The target is a lipoyl-binding domain-containing protein from Armatimonadota, possibly represented here by a single domain.

Target sequence: MKLYLNGSEIEAIPGSGDEVVAGTDRLIVRTPGGSFSALAVRDGDAILVSYQGHQYRLETRQPRAGAQGAAASGEYRAPMPGQIVDVLVAAGDSVSKGQKLIVLEAMKTQQPFNAPFDGTVITLNAVKGAQVKDGELLVVVEEV

Starting antibody Fv: VH: QVQLQESGPGLVKPSQTLSLTCSFSGFLFNDIILAIGWIRQPSGKGLEWLAYIWSADSKIYNPSLKSRLTISKDTSKNQVSLKITSVTAADTAVYFCARREKARIGYWGQGTLVTVSS VL: DIQMTQSTSSLSASVGDRVTITCRASQRIGKQLAWYQQKPGKAVKLLIYYASKLHSGVPSRFSGSGSGTDYTLTISSLQQEDFATYFCQQSYKFPYTFGQGTKLEIK

Structure prediction before any mutation:
């Protein structure tokens, strides 16, 4: 079965000894090294998959221009316009789950953005004192 | 399957700019956690990390060489390039292209030797 | 910068031996330590990441352990294809540094 993720063709063909079984509400992958499962829901010509805390949209047809998939990463964007009042990390830093990364002030309320997991700061666009727009990419943390 | 292949000039004269190209295949460079970068190994010496570039165009450089390094990508050609300015004999090394994600380097090229000599 | 030290530069062993290679960090690195295998004329291979997790496709005779500053790579029964140079690398703190390498040679 040919599938497309973020515009890239992927194939859900089991390797030697691998097996994919569709349940009523999940996919089960059996390998020589063990069995794995994911929540899966068909949405028209797409399959919505939740696996290990990440969400994917798998297309069953070759995507047209503008086809979409969600990136499943530690990506933080401004939820509203505001000002960066503190930046506590640098690009390349290792961080621990819950570690404060940046502080955004909006509507006189300070909102900390904390590391979602242990990882590395791979993108840091937040600059102390800068105004940011709704949806502006602030920081990306890569899980270890 | 993921493949990385380095190409470079082989021989560069001192004071010139060294240009290296990594051509990659078997994946798209569109996932924001993926980086492609460069590591070098002078003859008889250890490995030295030089630079990474992420698909979102974020870049980091080894501070000891930062003023001389430029990393860039051309996603339409599936290429990442490194330039090192003002080369000396100390820049003679095997240069590896590498793909990084999740704090590890899962894929390396075979390396290309660059010699800096008059 | 975090210095990574592999105190043994060269190690001789025979096929079938159990071999350990050590790596010490100049400070705690939170298990953000990887092991790589280098052979002449071949691409470097990742063996172990996060101190103890086996990379996909790596034979189970390879294992890693350690915490804090002290880390080891173990080959439980050495094979002919395992004669190579082994490097550790920390990914805890920028810049990311490698150990000097341990060359594993035929006795």
């Amino acid at each position: 079965m040919k599938l497309y993720l973020n515009g890239s063709e992927i194939e859900a063909i089991p390797g030697s000894g691998d097996e994919v079984v569709a349940g009523t509400d999940r996919l089960i992958v059996r390998t020589p090294g063990g069995s794995f499962s994911a929540l899966a829901v068909r949405d028209g010509d797409a399959i919505l998959v939740s696996y290990q805390g990440h969400q994917y949209r798998l297309e069953t047809r070759q995507p047209r221009a503008g086809a979409q998939g969600a990136a499943a990463s530690g990506e933080y964007r401004a939820p509203m316009p505001g000002q960066i009042v503190d930046v506590l990390v640098a690009a390349g830093d290792s961080v621990s789950k819950g570690q404060k990364l940046i502080v955004l002030e909006a509507m006189k309320t300070q909102q900390p953005f904390n590391a979602p997991f242990d990882g590395t700061v791979i993108t840091l666009n937040a600059v102390k004192g800068a105004q940011v727009k709704d949806g502006e990419l602030l920081v990306v943390v890569e899980e270890v | 399957q993921v493949q990385l292949q380095e190409s470079g000039p082989g021989l560069v004269k001192p004071s010139q700019t060294l240009s290296l190209t990594c051509s990659f295949s078997g994946f798209l460079f569109n996932d924001i956690i993926l980086a492609i970068g460069w590591i070098r190994q002078p003859s008889g010496k250890g490995l030295e990390w030089l630079a990474y570039i992420w698909s979102a165009d974020s870049k980091i450089y080894n501070p000891s060489l930062k003023s001389r390094l430029t990393i860039s990508k051309d996603t339409s050609k599936n290429q990442v390039s490194l330039k090192i300015t003002s080369v000396t004999a100390a820049d003679t090394a095997v240069y590896f292209c590498a793909r990084r994600e999740k704090a590890r380097i899962g894929y390396w090229g075979q390396g290309t030797l660059v010699t800096v000599s008059s | 910068d975090i210095q990574m030290t592999q105190s043994t530069s060269s190690l001789s062993a025979s096929v079938g031996d159990r071999v350990t290679i050590t790596c010490r960090a100049s400070q705690r690195i939170g298990k953000q330590l990887a092991w790589y295998q280098q052979k002449p004329g071949k691409a470097v291979k990742l063996l172990i990441y996060y101190a103890s997790k086996l990379h996909s496709g790596v034979p189970s005779r390879f294992s890693g352990s350690g915490s804090g500053t002290d880390y080891t790579l173990t080959i439980s029964s050495l094979q002919q294809e395992d004669f190579a140079t082994y490097f550790c690398q920390q990914s805890y703190k920028f810049p990311y540094t490698f150990g000097q390498g341990t060359k594993l040679e035929i006795k």

The site spans strands and adjoining loops, combining nonpolar side chains (Ile122, Val140, Val144) with acidic ones (Glu75, Glu142). Antibody residues are labeled heavy or light and numbered sequentially along each chain; unlabeled residues belong to the target. All structures and outcomes are model predictions, and experiments might show otherwise.

## Trial 1: Light 92

Light p.Tyr92His replaces a residue that rests against Ser94 and hydrogen-bonds to it through its own backbone. The substitution is predicted to be harmless, and the starting design remains the template, the best design so far. The backbone bond survives, suggesting that it needs no tyrosine ring.

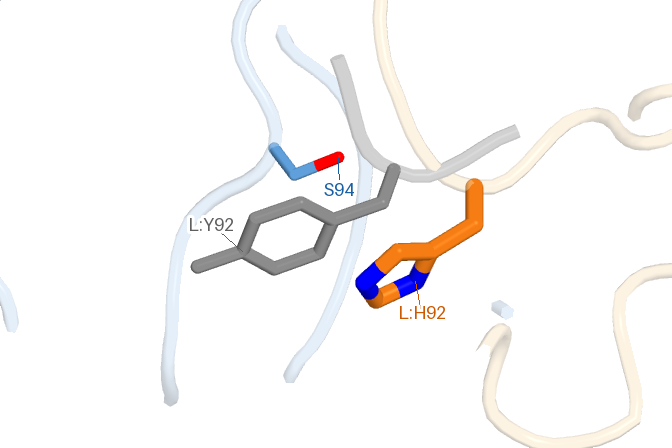
Light p.Tyr92His beside Ser94, with the old side chain gray, the new one orange and the target blue. The close-ups each come from a single predicted structure, whose polar contacts are dashed; some don't hold up in repeat predictions, and the text doesn't count them.

## Trial 2: Light 91

Light p.Ser91Ala alters a residue that only grazes Ser94. The computed effect is neutral, leaving the template unchanged. Alanine makes no stable contact, so the hydroxyl probably contributes little.

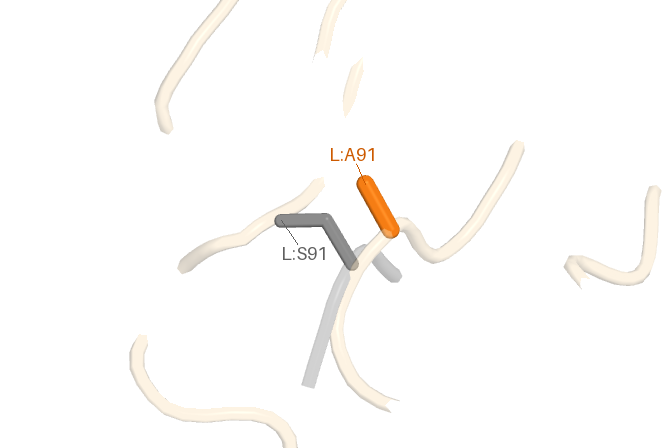
Light p.Ser91Ala, with no target residue close enough to draw.

## Trial 3: Heavy 54, 58 and 102

Heavy p.Trp54Val, p.Ser58Thr and p.Lys102His change residues touching Ile122, the Ile122–Thr123 segment and Glu142, respectively. The variant greatly underperforms in silico and is discarded. It cannot be placed reliably on the target; losing aromatic cover over Ile122 is one possible cause.

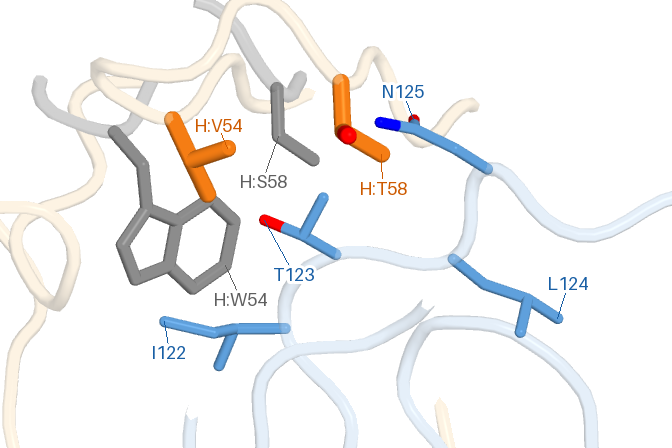
Heavy p.Ser58Thr and p.Trp54Val near Ile122 through Asn125.

## Trial 4: Heavy 101, light 50 and 92

Heavy p.Glu101Thr, at the edge of Glu142, accompanies light p.Tyr50Trp and p.Tyr92Ser, whose tyrosines meet Val144 and Ser94. The set is computed to be unfavorable and is dropped. Without a dependable binding geometry, contacts cannot explain why.

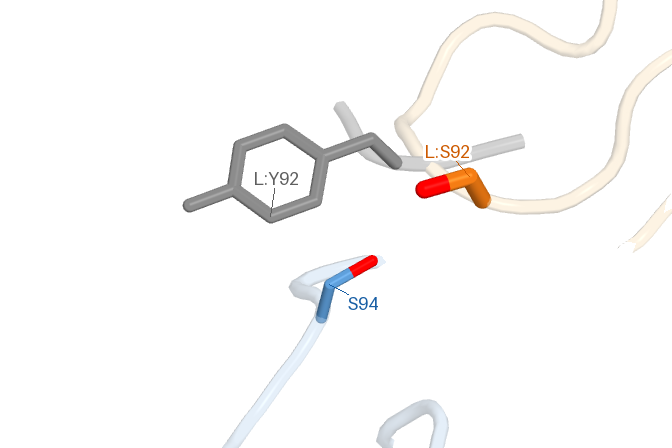
Light p.Tyr92Ser beside Ser94.

## Trial 5: Heavy 103

Heavy p.Ala103Arg enlarges a CDR-H3 residue whose backbone hydrogen-bonds to Glu142. It is predicted to be very helpful, and the variant becomes the template. As the pose shifts, arginine forms a salt bridge with Glu142, hydrogen-bonds to Thr120 and the backbones of Glu142 and Glu143, and lies against Val144. Its reach, positive charge and multiple donors likely suit this oxygen-rich patch.

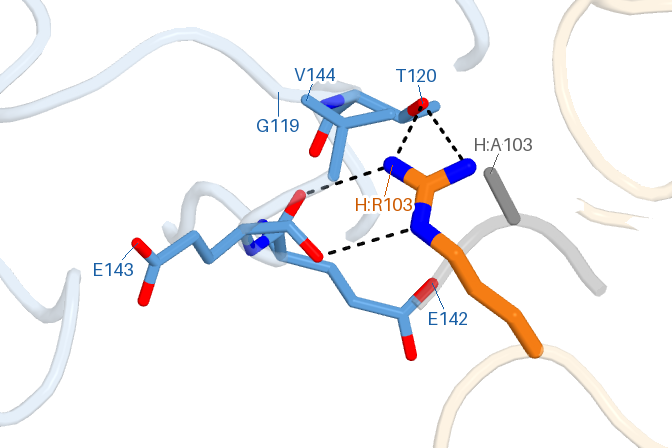
Heavy p.Ala103Arg among Thr120, Glu142, Glu143 and Val144.

## Trial 6: Heavy 54 and 103, light 55

Heavy p.Trp54Phe shrinks the ring on Ile122, heavy p.Arg103His replaces the arginine bridging to Glu142, and light p.His55Gln alters a noncontacting residue. Together they are predicted to be harmful and are rejected. Phenylalanine still meets Ile122, whereas histidine engages only Glu142, without a salt bridge, making it the likelier cause.

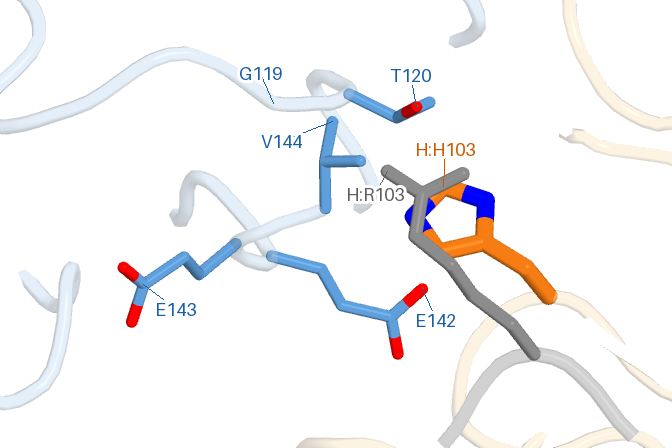
Heavy p.Arg103His near Thr120 and Glu142 through Val144.

## Trial 7: Heavy 33 and 102

Heavy p.Ile33Tyr changes a residue now lacking stable contact, and heavy p.Lys102Arg one that brushes Glu142. The pair outperforms the template in silico and is carried forward. Tyrosine covers Ile122 and Val140 and hydrogen-bonds to the Ser73 backbone, while arginine remains peripheral. The ring plausibly fills a gap, although neither substitution is tested alone.

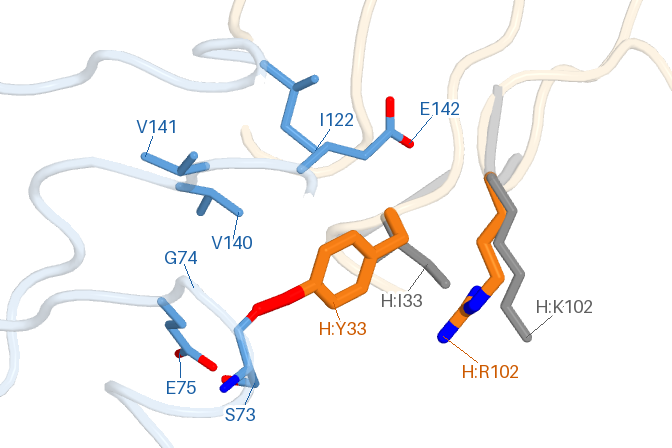
Heavy p.Ile33Tyr and p.Lys102Arg with Ser73, Ile122, Val140 and Glu142.

## Trial 8: Heavy 100 and 103, light 94

Heavy p.Arg100His and p.Arg103His replace both salt-bridge partners of Glu142, while light p.Phe94His alters a ring skimming Gly92. The combination is computed to be strongly unfavorable, so the template stands. No reliable pose emerges, perhaps because short, mostly uncharged histidines complement the carboxylate poorly.

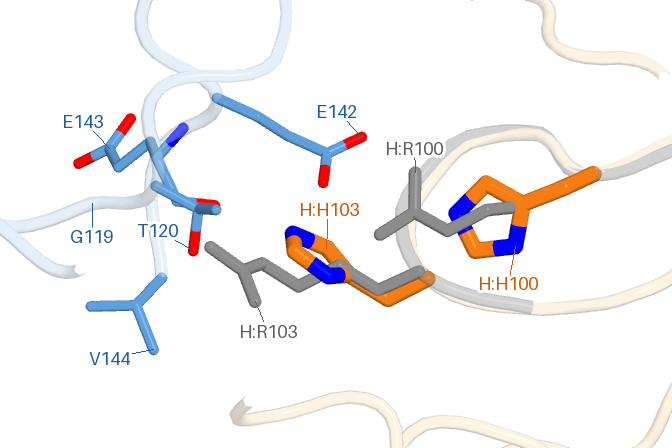
Heavy p.Arg103His and p.Arg100His near Thr120 and Glu142, laid onto the template's pose.

## Trial 9: Heavy 60, light 94

Heavy p.Ile60Phe modifies a contact with Ala91, and light p.Phe94Tyr a faint one with Gly92. Both together are predicted to be harmless but are not retained. Heavy Phe60 additionally reaches Gly92 and Ile122, so broader contact need not bring a computed advantage.

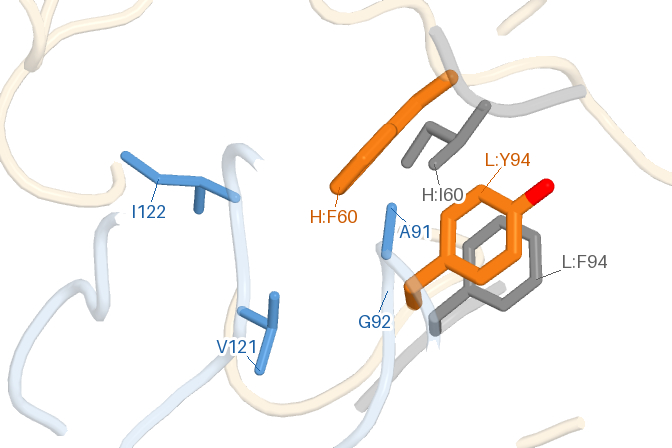
Heavy p.Ile60Phe and light p.Phe94Tyr near Ala91, Gly92 and Ile122.

## Trial 10: Heavy 59, 60 and 103

Heavy p.Lys59Phe and p.Ile60Met change neighbors of Ala91, and heavy p.Arg103Leu removes a charge facing Glu142. This set is predicted to be very harmful and is discarded. Methionine extends to Gly92 and Ile122, but leucine keeps only Val144, suggesting that nonpolar contact cannot replace arginine's polar network.

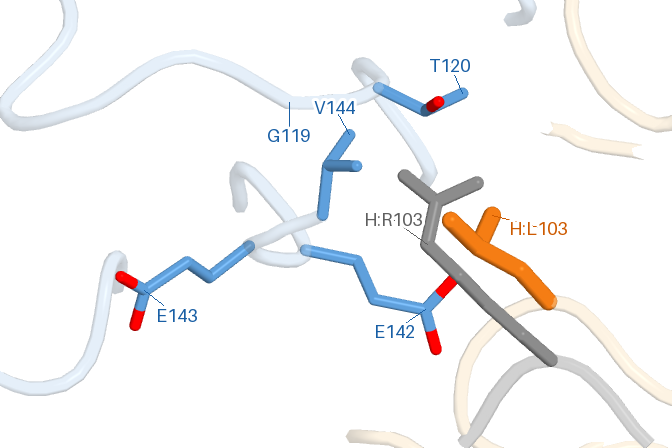
Heavy p.Arg103Leu beside Thr120, Glu142 and Val144.

## Trial 11: Heavy 32, 54 and 57

Heavy p.Ile32Leu alters a residue against Glu75 and Val140, alongside heavy p.Trp54Phe over Ile122 and heavy p.Asp57Asn at a noncontacting position. The result is computed to be favorable and becomes the template. Leucine trades Val140 for Leu137, phenylalanine keeps Ile122, and heavy Ala56 now meets Thr123. A closer overall fit is plausible, but individual contributions are unresolved.

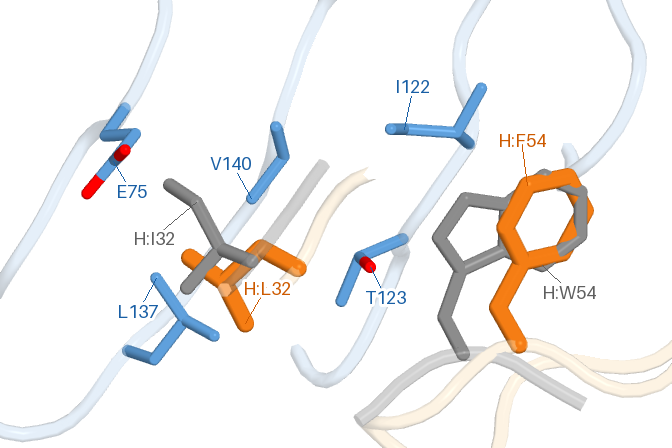
Heavy p.Ile32Leu and p.Trp54Phe with Glu75, Ile122, Leu137 and Val140.

## Trial 12: Heavy 33 and 103, light 94

Heavy p.Tyr33Arg replaces the residue spanning Ser73, Ile122, Val140 and Glu142; heavy p.Arg103Asn and light p.Phe94Thr alter partners of Glu142 and Gly92. In silico, the variant underperforms badly and is rejected. Heavy Arg33 retains only Glu142 and heavy Asn103 only Thr120, so lost packing and lost polar bonds may both matter.

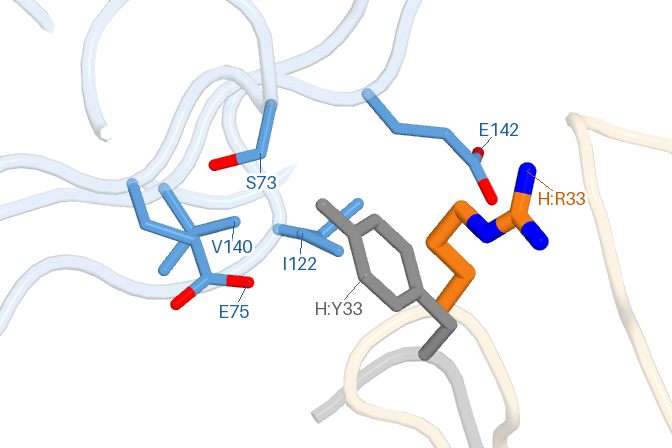
Heavy p.Tyr33Arg near Ser73, Ile122, Val140 and Glu142.

## Trial 13: Heavy 58, light 55 and 96

Heavy p.Ser58Asn changes a residue touching Thr123 and bonding to the Leu124 backbone. With it come light p.His55Ala, at a noncontacting position, and light p.Tyr96Glu, where tyrosine grazes Thr120. The computed effect is neutral, and the template stays. Asparagine reproduces serine's contacts, which may explain the similarity.

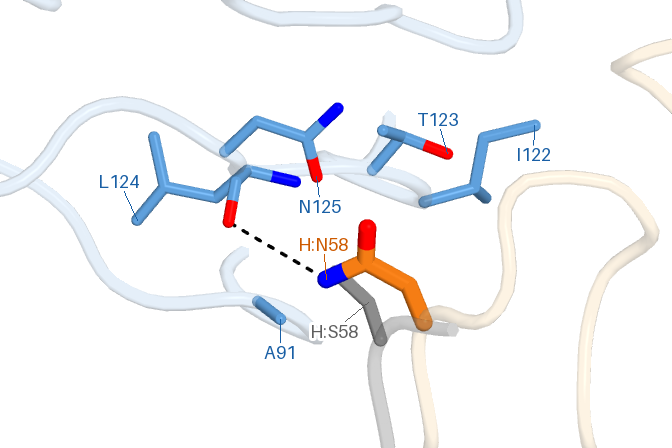
Heavy p.Ser58Asn beside Thr123 and Leu124.

## Trial 14: Light 96

Light p.Tyr96Glu now appears alone, replacing the ring at the margin of Thr120. It is predicted to be helpful and enters the template. Glutamate has no stable target contact, but heavy Ile60 gains Gly92 and heavy Arg103 settles against Glu142. The benefit seems indirect, and the accompanying substitutions may mask it in the preceding trial.

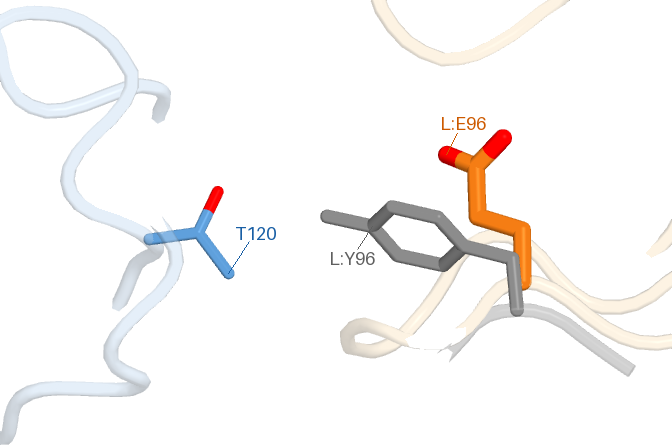
Light p.Tyr96Glu near Thr120.

## Trial 15: Heavy 34 and 103, light 32

Heavy p.Leu34Ile alters a noncontacting residue, heavy p.Arg103Asn the network around Glu142, and light p.Gln32Leu a contact with Val144. The set is computed to be unfavorable and is dropped. Light Leu32 preserves its contact, whereas asparagine disengages, probably because it lacks arginine's length and charge.

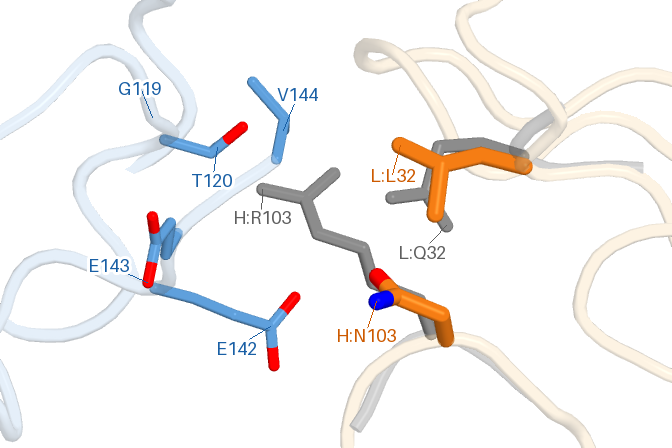
Heavy p.Arg103Asn and light p.Gln32Leu near Thr120, Glu142 and Val144.

## Trial 16: Heavy 103

Heavy p.Arg103Ala truncates the side chain engaging Thr120 and Glu142 through Val144. The reversion underperforms in silico and is not kept. Alanine merely brushes Glu142, supporting a direct contribution from arginine in this template too.

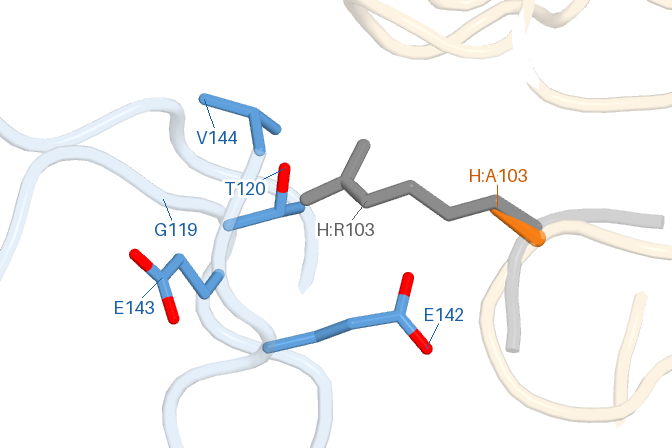
Heavy p.Arg103Ala beside Thr120 and Glu142 through Val144.

## The resulting design

The best design comes from trial 14 and greatly outperforms the start in silico, with a confidently predicted interface. It carries heavy p.Ile32Leu, p.Ile33Tyr, p.Trp54Phe, p.Asp57Asn, p.Lys102Arg and p.Ala103Arg, plus light p.Tyr96Glu.

Final sequence: VH: QVQLQESGPGLVKPSQTLSLTCSFSGFLFNDLYLAIGWIRQPSGKGLEWLAYIFSANSKIYNPSLKSRLTISKDTSKNQVSLKITSVTAADTAVYFCARRERRRIGYWGQGTLVTVSS VL: DIQMTQSTSSLSASVGDRVTITCRASQRIGKQLAWYQQKPGKAVKLLIYYASKLHSGVPSRFSGSGSGTDYTLTISSLQQEDFATYFCQQSYKFPETFGQGTKLEIK

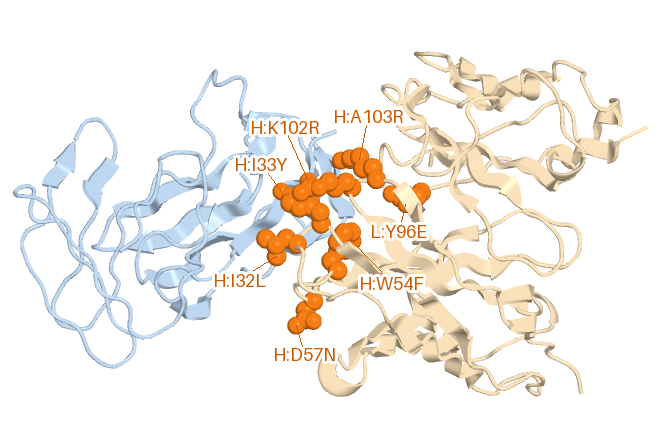
The final complex, with the target pale blue, the antibody pale orange and side chains differing from the start as orange spheres.

The predictions chiefly favor a long, positively charged hydrogen-bond donor at heavy 103, joining heavy Arg100 at Glu142. With less direct support, they favor aromatic rings at heavy 33 and 54 over Ile122, an aliphatic residue at heavy 32, and a small polar residue at heavy 58 beside the Leu124 backbone. Heavy Ile60 and light Phe94 supply nonpolar contact around Gly92, light Gln32 and Tyr92 flank Val144, and light 96 favors glutamate over tyrosine, apparently indirectly. The changes to avoid are shorter or uncharged residues at heavy 103 and, on the evidence of combined substitutions only, loss of the charge at heavy 100 or the rings at heavy 33 and 54.